Side-chain substitutions in a minibinder against a Marivivens pyrophosphokinase

The starting design is an 80-residue minibinder with three helices, modelled with its N-terminus and first helix lying against the target, 2-amino-4-hydroxy-6-hydroxymethyldihydropteridine pyrophosphokinase from Marivivens. All structures and binding effects described here are computed, and would need experiments to confirm them.

Target sequence: MFGCLSQVRIRSLMRRNVLIALGSNVTSLSSSPEQLLSESMDEISKSVGKIYFRSKNYRTPCFPAGAGPDFANAVIRVETELDIPGILEALHRIEADFGRVRTVRWGQRTLDLDLLAADDVVCPDEATLNQWINLSLDRQMAETPDQLLLPHPRLQDRAFVLVPMADVAPDWKHPILAKTVLEMLEQLPRDEIDQVVPIS

Starting binder sequence: MSFRWLNFALKAVATMKKIYIAHGKKVTPELERELFKEYKPLGKEPDKSKGFNPDDFTDEDIKAEFLIFFKNFLNKMKSQ

Folding the sequences together gives this model.
Amino acid sequence: MFGCLSQVRIRSLMRRNVLIALGSNVTSLSSSPEQLLSESMDEISKSVGKIYFRSKNYRTPCFPAGAGPDFANAVIRVETELDIPGILEALHRIEADFGRVRTVRWGQRTLDLDLLAADDVVCPDEATLNQWINLSLDRQMAETPDQLLLPHPRLQDRAFVLVPMADVAPDWKHPILAKTVLEMLEQLPRDEIDQVVPIS
Amino acid sequence: MSFRWLNFALKAVATMKKIYIAHGKKVTPELERELFKEYKPLGKEPDKSKGFNPDDFTDEDIKAEFLIFFKNFLNKMKSQ
Repeated sequence: MFGCLSQVRIRSLMRRNVLIALGSNVTSLSSSPEQLLSESMDEISKSVGKIYFRSKNYRTPCFPAGAGPDFANAVIRVETELDIPGILEALHRIEADFGRVRTVRWGQRTLDLDLLAADDVVCPDEATLNQWINLSLDRQMAETPDQLLLPHPRLQDRAFVLVPMADVAPDWKHPILAKTVLEMLEQLPRDEIDQVVPIS
Repeated sequence: MSFRWLNFALKAVATMKKIYIAHGKKVTPELERELFKEYKPLGKEPDKSKGFNPDDFTDEDIKAEFLIFFKNFLNKMKSQ
């Protein structure tokens, strides 16, 4: 048994909705971070599936404060026939293509694409995902998962995800936490939410 | 923000806290906010018109940036 990824591959003929986070804080020679997000959405529509909803673009500060330029952030909802390994392969290929821009530093890695959720799929299993969701701050700082976790184990904690996610899937319910996007957003400190600013 | 940038930043912060404690200092919420609010990389100041991306650096470049951040943190501890 290959776990959650194998189970999802068996069901690949079914259409499913996925939520994808996009982020960039880099201006290429020809593109702003906002333009890079738009261009990557075009590639997602070709390689992954139909984009049913696109959030606004948001400007968010880097952490720690002053460590780098502001990010552009967005979330999209995509209907796809790909299985999860196929989705991940496509997202990684798009990131790599955008990072191959010729620069002094071997091409800037100009784009971050993160799979947030695929309908109510839990990967690898509820117990493992719950351990990562409840990870103490000290361990979050020290540890990186060595396997795919769905839903993304930190989406519930991050305004830069939840604010744009609410534009496209306000009623999506977390299969472990049993909370909607709006409910998770309401749990965040107001000042963190206020740092996520729409880009007109 | 991105999860990739956040993961790097959180690891850097965790390492600095451990080193701060190893030098006999306490990490209070006020100190933490003050130190990390004022972080600026010394070696590669971003071009504001072009942006700054930590992924422009190799793993060695990222380690160098962390050491600059860390040096500034230690200098603040010494000035106490």

The binder's first residues meet a mixed surface, which includes the target's aromatic Phe63, Phe71 and Phe160 and its acidic Asp112 and Asp114. Farther along, the first helix touches target Met141, while Phe36 and Tyr39 of the binder's second helix rest on target Pro64. Each variant is made from, and compared with, the best design so far, called the template.

The first mutation is F3S. Binder Phe3, at the start of the first helix, nestles among target Asp114, His152, Arg154, Arg158, Phe160 and Val161. The F3S form is predicted to grip the target far less tightly. It yields no reliable bound structure, but serine's small polar side chain would presumably leave empty most of the space that the ring fills.

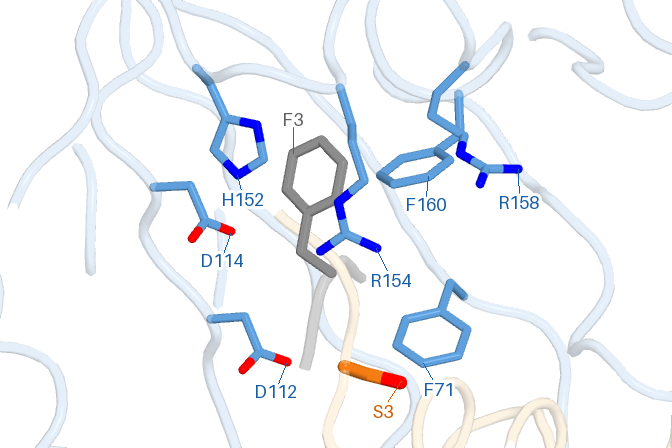
F3S laid onto the template's pose near target Asp114, His152, Arg154, Arg158 and Phe160, with the old side chain gray, the new one orange and target residues blue. Each close-up shows one of several predicted models, with close polar atoms joined by dashes; the text counts only contacts that most of the models share.

One helical turn along, L6V replaces a leucine that lies against target Phe63 and Arg158. Swapping in valine is expected to leave a weaker binder. Its contacts are uncertain, though valine, equally nonpolar but shorter, may be unable to reach both partners.

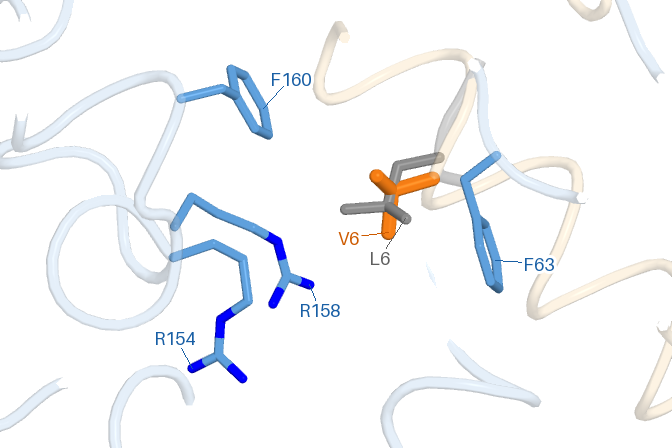
L6V beside target Phe63, Arg154, Arg158 and Phe160.

R4T changes a first-helix arginine that forms a salt bridge with target Asp112 but also sits near the positive charge of target Arg109. For this variant, we would expect binding to be weaker than the template's. The binder cannot be placed with confidence. Plausibly, losing the salt bridge costs more than relieving the repulsion saves.

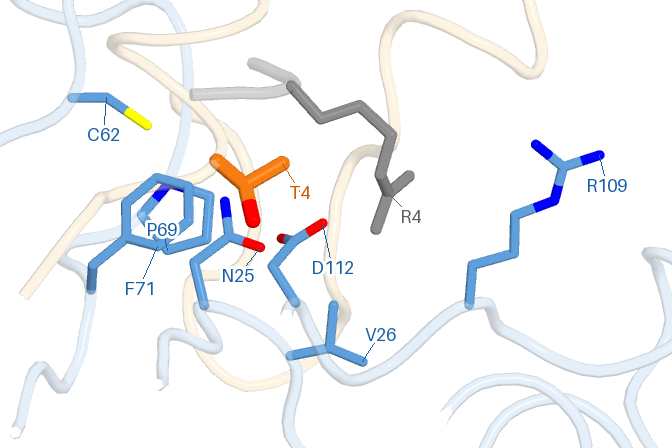
R4T laid onto the template's pose, with target Phe71, Arg109 and Asp112.

R4L exchanges the same arginine, the partner of target Asp112, for leucine. The prediction is that R4L greatly weakens binding, again with no dependable structure. Leucine is well suited to helices and offers nonpolar bulk, so the two substitutions together suggest that this site needs arginine's charge or reach.

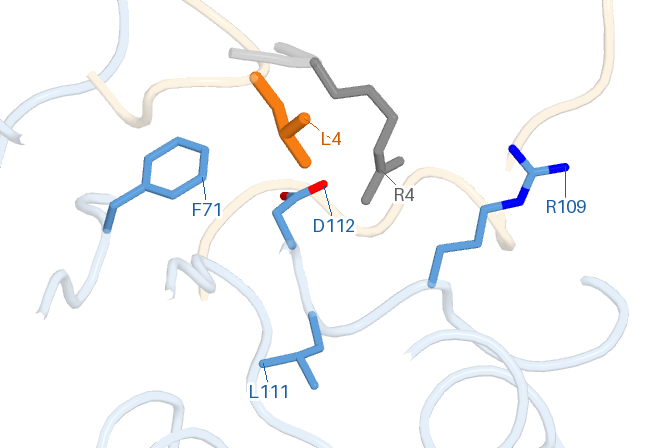
R4L laid onto the template's pose, with target Phe71, Arg109, Leu111 and Asp112.

P46Y replaces a proline in the second helix that has no consistent contact with the target. In the model, the P46Y form performs far better than the template, and takes its place. Tyr46 makes no lasting contact either, but the binder settles into a different position. Its Phe3 now reaches target Leu116, its Lys11 meets target Met141, and its Lys50 hydrogen-bonds to the backbone of target Leu111. Binder Ser2 and Arg4 give up some packing against target Asp112, and Arg4 is no longer close to target Arg109. Proline restricts the backbone and lacks the amide hydrogen used in helical bonding, so its replacement may act indirectly, through the binder's shape.

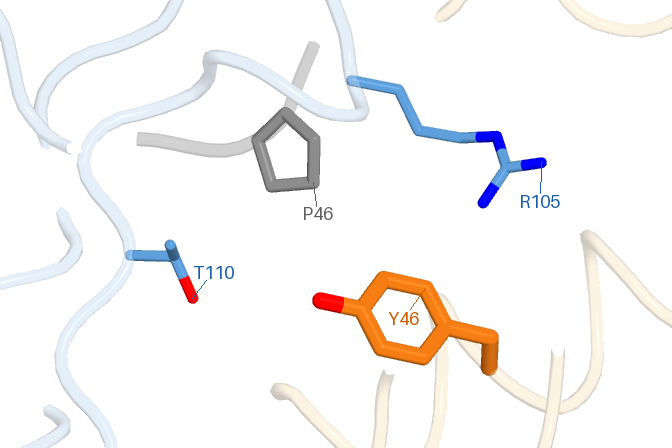
P46Y near target Arg105 and Thr110, with the previous binder laid onto the new pose.

G43Y puts tyrosine in place of a second-helix glycine that also has no regular partner on the target. Once it is introduced, the predicted interaction stays about as strong, and the mutation is not kept. Tyr43 finds no lasting contact. Small changes elsewhere, such as binder Phe52 meeting target Gly99, apparently add up to little.

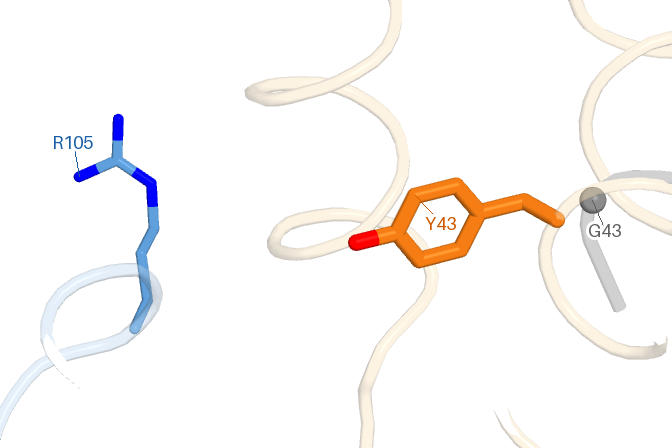
G43Y with target Arg105.

S2V/R4M changes two residues near the N-terminus. In the template, binder Ser2 touches target Phe71 and hydrogen-bonds to target Asp112, while binder Arg4 now forms salt bridges with target Glu95, Asp112 and Asp114. The S2V/R4M form is computed to hold the target much less tightly. Val2 lies against target Gly23 and Phe71, Met4 only grazes target Asp112, and binder Phe3 loses target Leu116. The likely cost is that an acidic cluster is deprived of polar partners, although the share of each mutation cannot be separated.

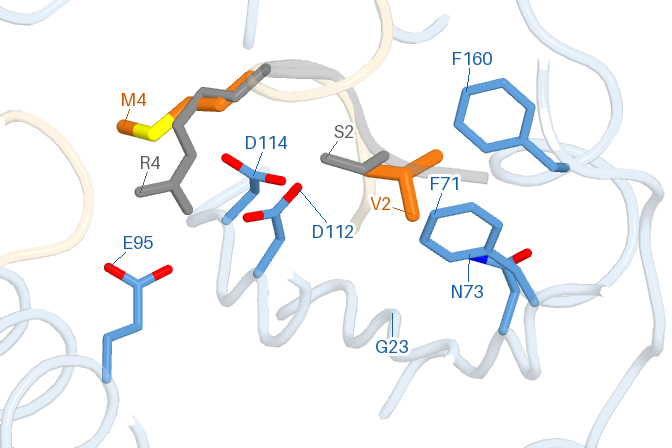
S2V/R4M among target Gly23, Phe71, Glu95, Asp112 and Asp114.

M1E/F8I pairs a terminal mutation with one in the first helix. Binder Met1 hydrogen-bonds through its backbone to target Thr60 and Asn73 and fits against target Cys62, Phe71 and Phe160, whereas binder Phe8 has no persistent target contact. Swapping in both residues is predicted to leave a much weaker binder, and no trustworthy pose emerges. A charge in methionine's largely nonpolar site could be responsible, but so could an effect of F8I on the binder's own fold.

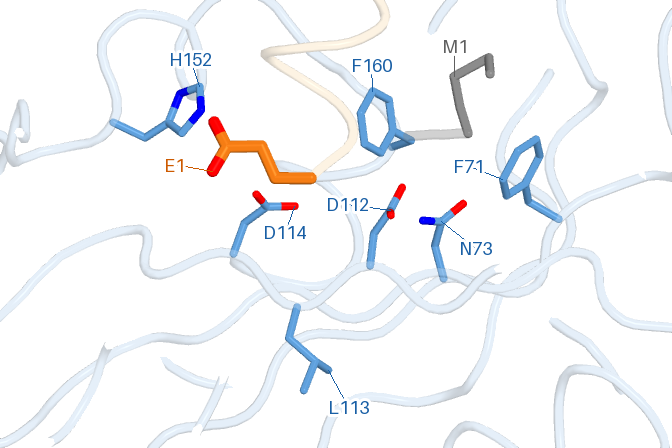
M1E laid onto the template's pose, with target Phe71, Asn73, Asp112, Asp114 and Phe160.

K76Y alters a third-helix lysine that makes no regular contact with the target. Here we would expect stronger binding than the template's, and K76Y is carried forward with P46Y. Tyr76 lies against target Phe63 and Pro64, and binder Val13 also gains contact with that proline, though binder Asn72 loses it. Aromatic rings pair well with both phenylalanine and proline, so the tyrosine probably extends the nonpolar interface.

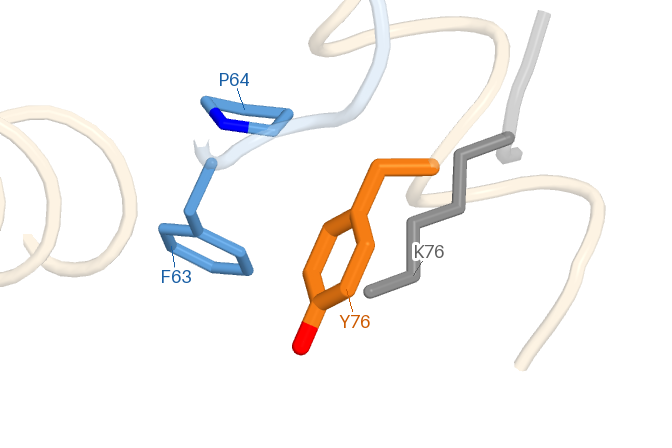
K76Y beside target Phe63 and Pro64, with the previous binder laid onto the new pose.

G51W places tryptophan in the loop after the second helix, where glycine just brushes target Arg109. The prediction is that it sharply weakens binding. Trp51 does contact target Glu95 and Arg109, but binder Phe3 loses target Leu116, binder Trp5 loses target Phe71, and binder Arg4 again approaches the positive Arg109. The added bulk seems to make its own contacts at the expense of the first helix's fit.

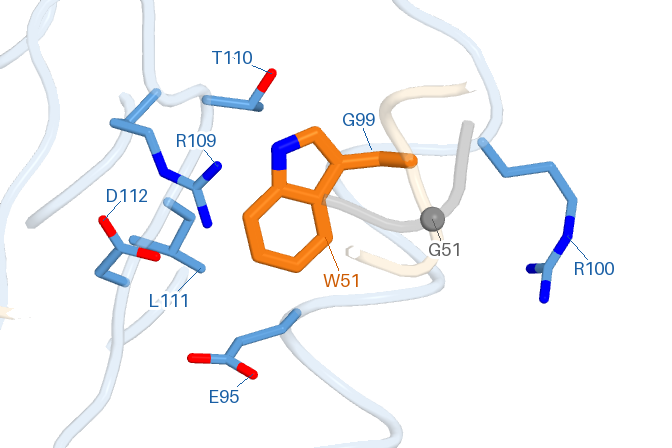
G51W near target Glu95, Arg109 and Asp112, with the template laid onto the new pose.

W5I replaces the first-helix tryptophan, which rests on target Cys62 and Phe71 and hydrogen-bonds to the backbone of target Phe63. Against the target, the W5I form is predicted to perform far worse than the template. Its placement is uncertain, but isoleucine offers neither the broad indole ring nor a side-chain hydrogen-bond donor, and either loss could matter.

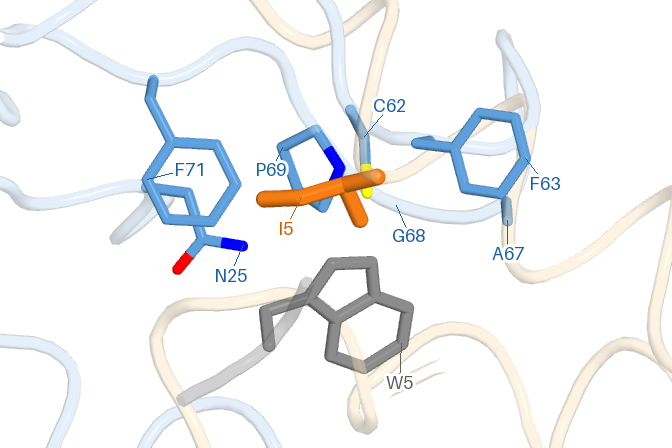
W5I laid onto the template's pose, with target Cys62, Phe63, Ala67 and Phe71.

W5V tries valine at the same site, against target Cys62, Phe63 and Phe71. Once it is introduced, the modelled interaction weakens greatly, and the bound arrangement is again unresolved. Both results suggest that nonpolar character alone cannot substitute for tryptophan here.

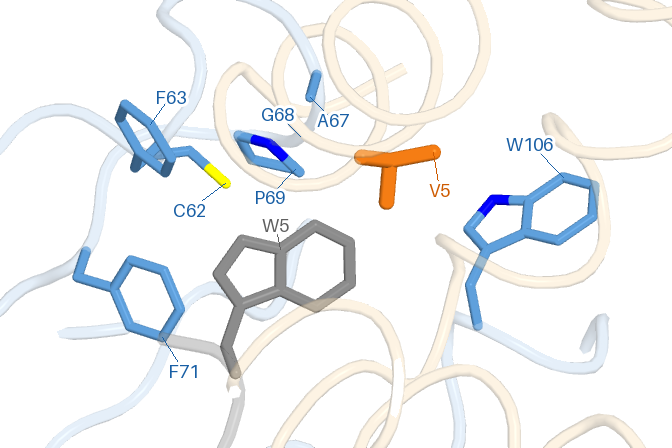
W5V laid onto the template's pose, with target Cys62, Phe63, Phe71 and Trp106.

Y76Q changes the third-helix tyrosine that covers target Phe63 and Pro64. The Y76Q form is predicted to grip the target less tightly. Gln76 leaves both residues and only skims target Ala65. Since neither lysine nor glutamine makes the tyrosine's contacts, the ring is the likely source of its advantage.

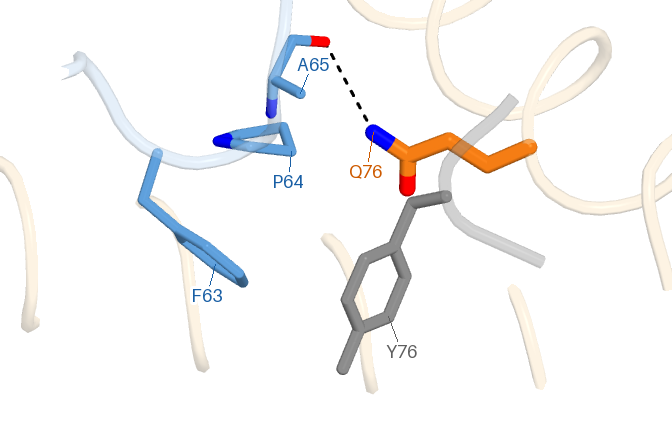
Y76Q beside target Phe63, Pro64 and Ala65.

F69Q, also in the third helix, replaces a phenylalanine lying on target Pro64 and Ala67. Swapping in glutamine is expected to give a weaker binder. Gln69 keeps only a glancing contact with Ala67, and binder Ala14 parts from target Met141. A new hydrogen bond from binder Glu45 to target Thr144 apparently does not make up for the lost nonpolar packing.

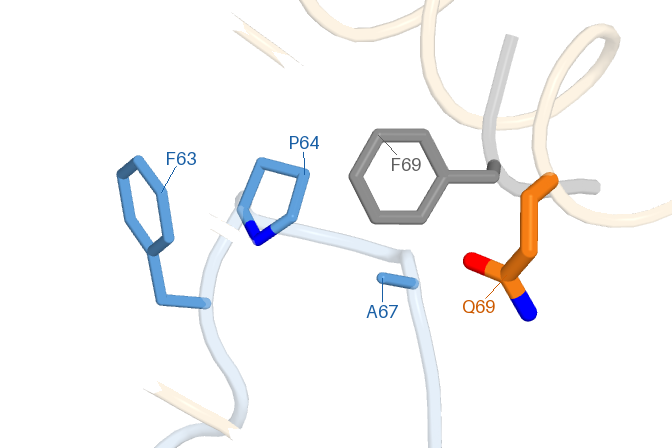
F69Q beside target Phe63, Pro64 and Ala67.

G43Y/N72A combines mutations in the second and third helices. In this template, binder Gly43 lightly touches target Arg105, while binder Asn72 lies along target Ala65, Gly66 and Ala67 and hydrogen-bonds to the Gly66 backbone. For this variant, we would expect binding to be stronger than the template's, and both mutations are kept. Tyr43 has no consistent target contact, while Ala72 gives up the hydrogen bond and fits against target Pro64, Gly66 and Ala67. A small side chain may let the helix sit more snugly on this loop. The earlier neutral result for G43Y points toward N72A, but it came from a different template, so the credit remains with the pair.

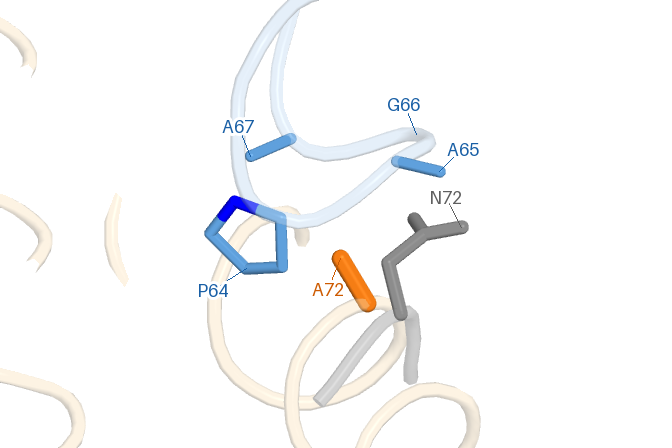
N72A against target Pro64, Ala65, Gly66 and Ala67.

M1Y replaces the terminal methionine, whose side chain now touches target Cys62, Phe63, Phe71 and Phe160. The prediction is that M1Y weakens binding. Tyr1 retains the backbone hydrogen bonds and the Phe160 contact, but trades the other three partners for target Thr60 and Pro61 and a hydrogen bond to target Gln195. Binder Phe3 also loses target Leu116 and Arg158. A rigid ring probably fits this site less well than methionine's flexible chain.

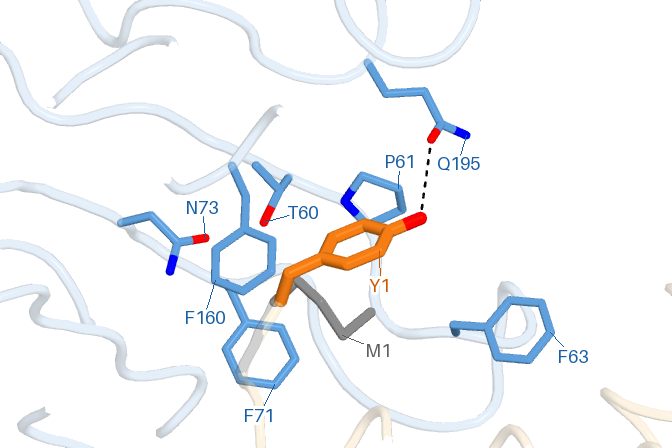
M1Y among target Thr60, Pro61, Phe63, Phe71, Asn73, Phe160 and Gln195.

A72L enlarges the third-helix alanine that sits on target Pro64, Gly66 and Ala67. In the model, the A72L form performs far worse than the template. Leu72 and binder Val13 both lose target Pro64, and binder Ile68 and Phe69 lose target Ala67. Despite new contacts elsewhere, such as binder Trp5 with target Trp106, the leucine appears to wedge its neighbors away from the loop. This fits a preference for alanine over both larger residues seen here.

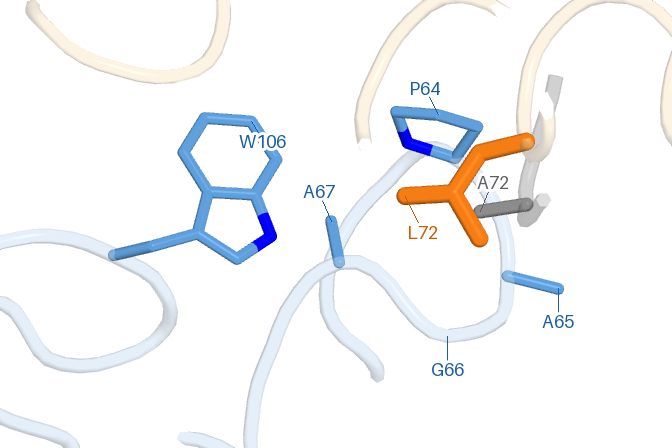
A72L with target Pro64, Ala65, Gly66, Ala67 and Trp106.

The best design overall is G43Y/P46Y/N72A/K76Y. It is predicted to bind far better than the starting design, and its interface is modelled with confidence.

Final binder sequence: MSFRWLNFALKAVATMKKIYIAHGKKVTPELERELFKEYKPLYKEYDKSKGFNPDDFTDEDIKAEFLIFFKAFLNYMKSQ

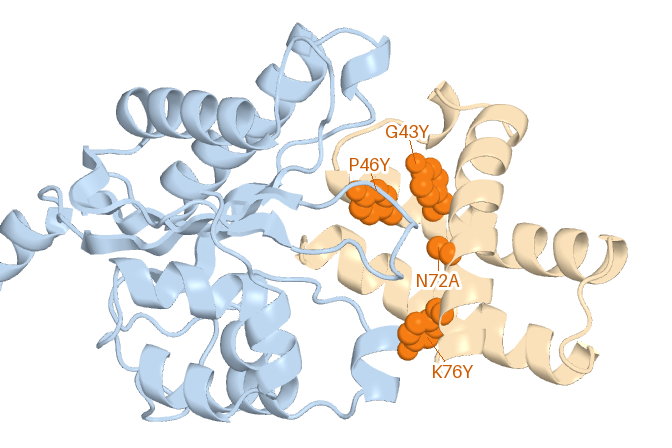
The whole final complex, with the target pale blue, the binder pale orange and the side chains of G43Y/P46Y/N72A/K76Y as orange spheres.

Against this target, the predictions favor a binder anchored by its first few residues. These include a flexible, nonpolar Met1, an aromatic Phe3 filling the site around target His152 and Phe160, a Trp5 that both packs and donates a hydrogen bond, and a Leu6 long enough to span target Phe63 and Arg158. The target's Glu95, Asp112 and Asp114 are best met by a positive Arg4, with binder Ser2 and Lys50 also engaging Asp112.

Along the target loop from Phe63 to Ala67, the predictions favor aromatic rings at binder positions 69 and 76 with a small alanine between them at 72. Away from direct contact, they prefer tyrosine to proline at binder position 46. They disfavor shrinking the anchoring side chains, removing the charge at 4, replacing the third helix's contacting rings with glutamine, and adding bulk at 1, 51 or 72, where new contacts come with the loss of existing ones.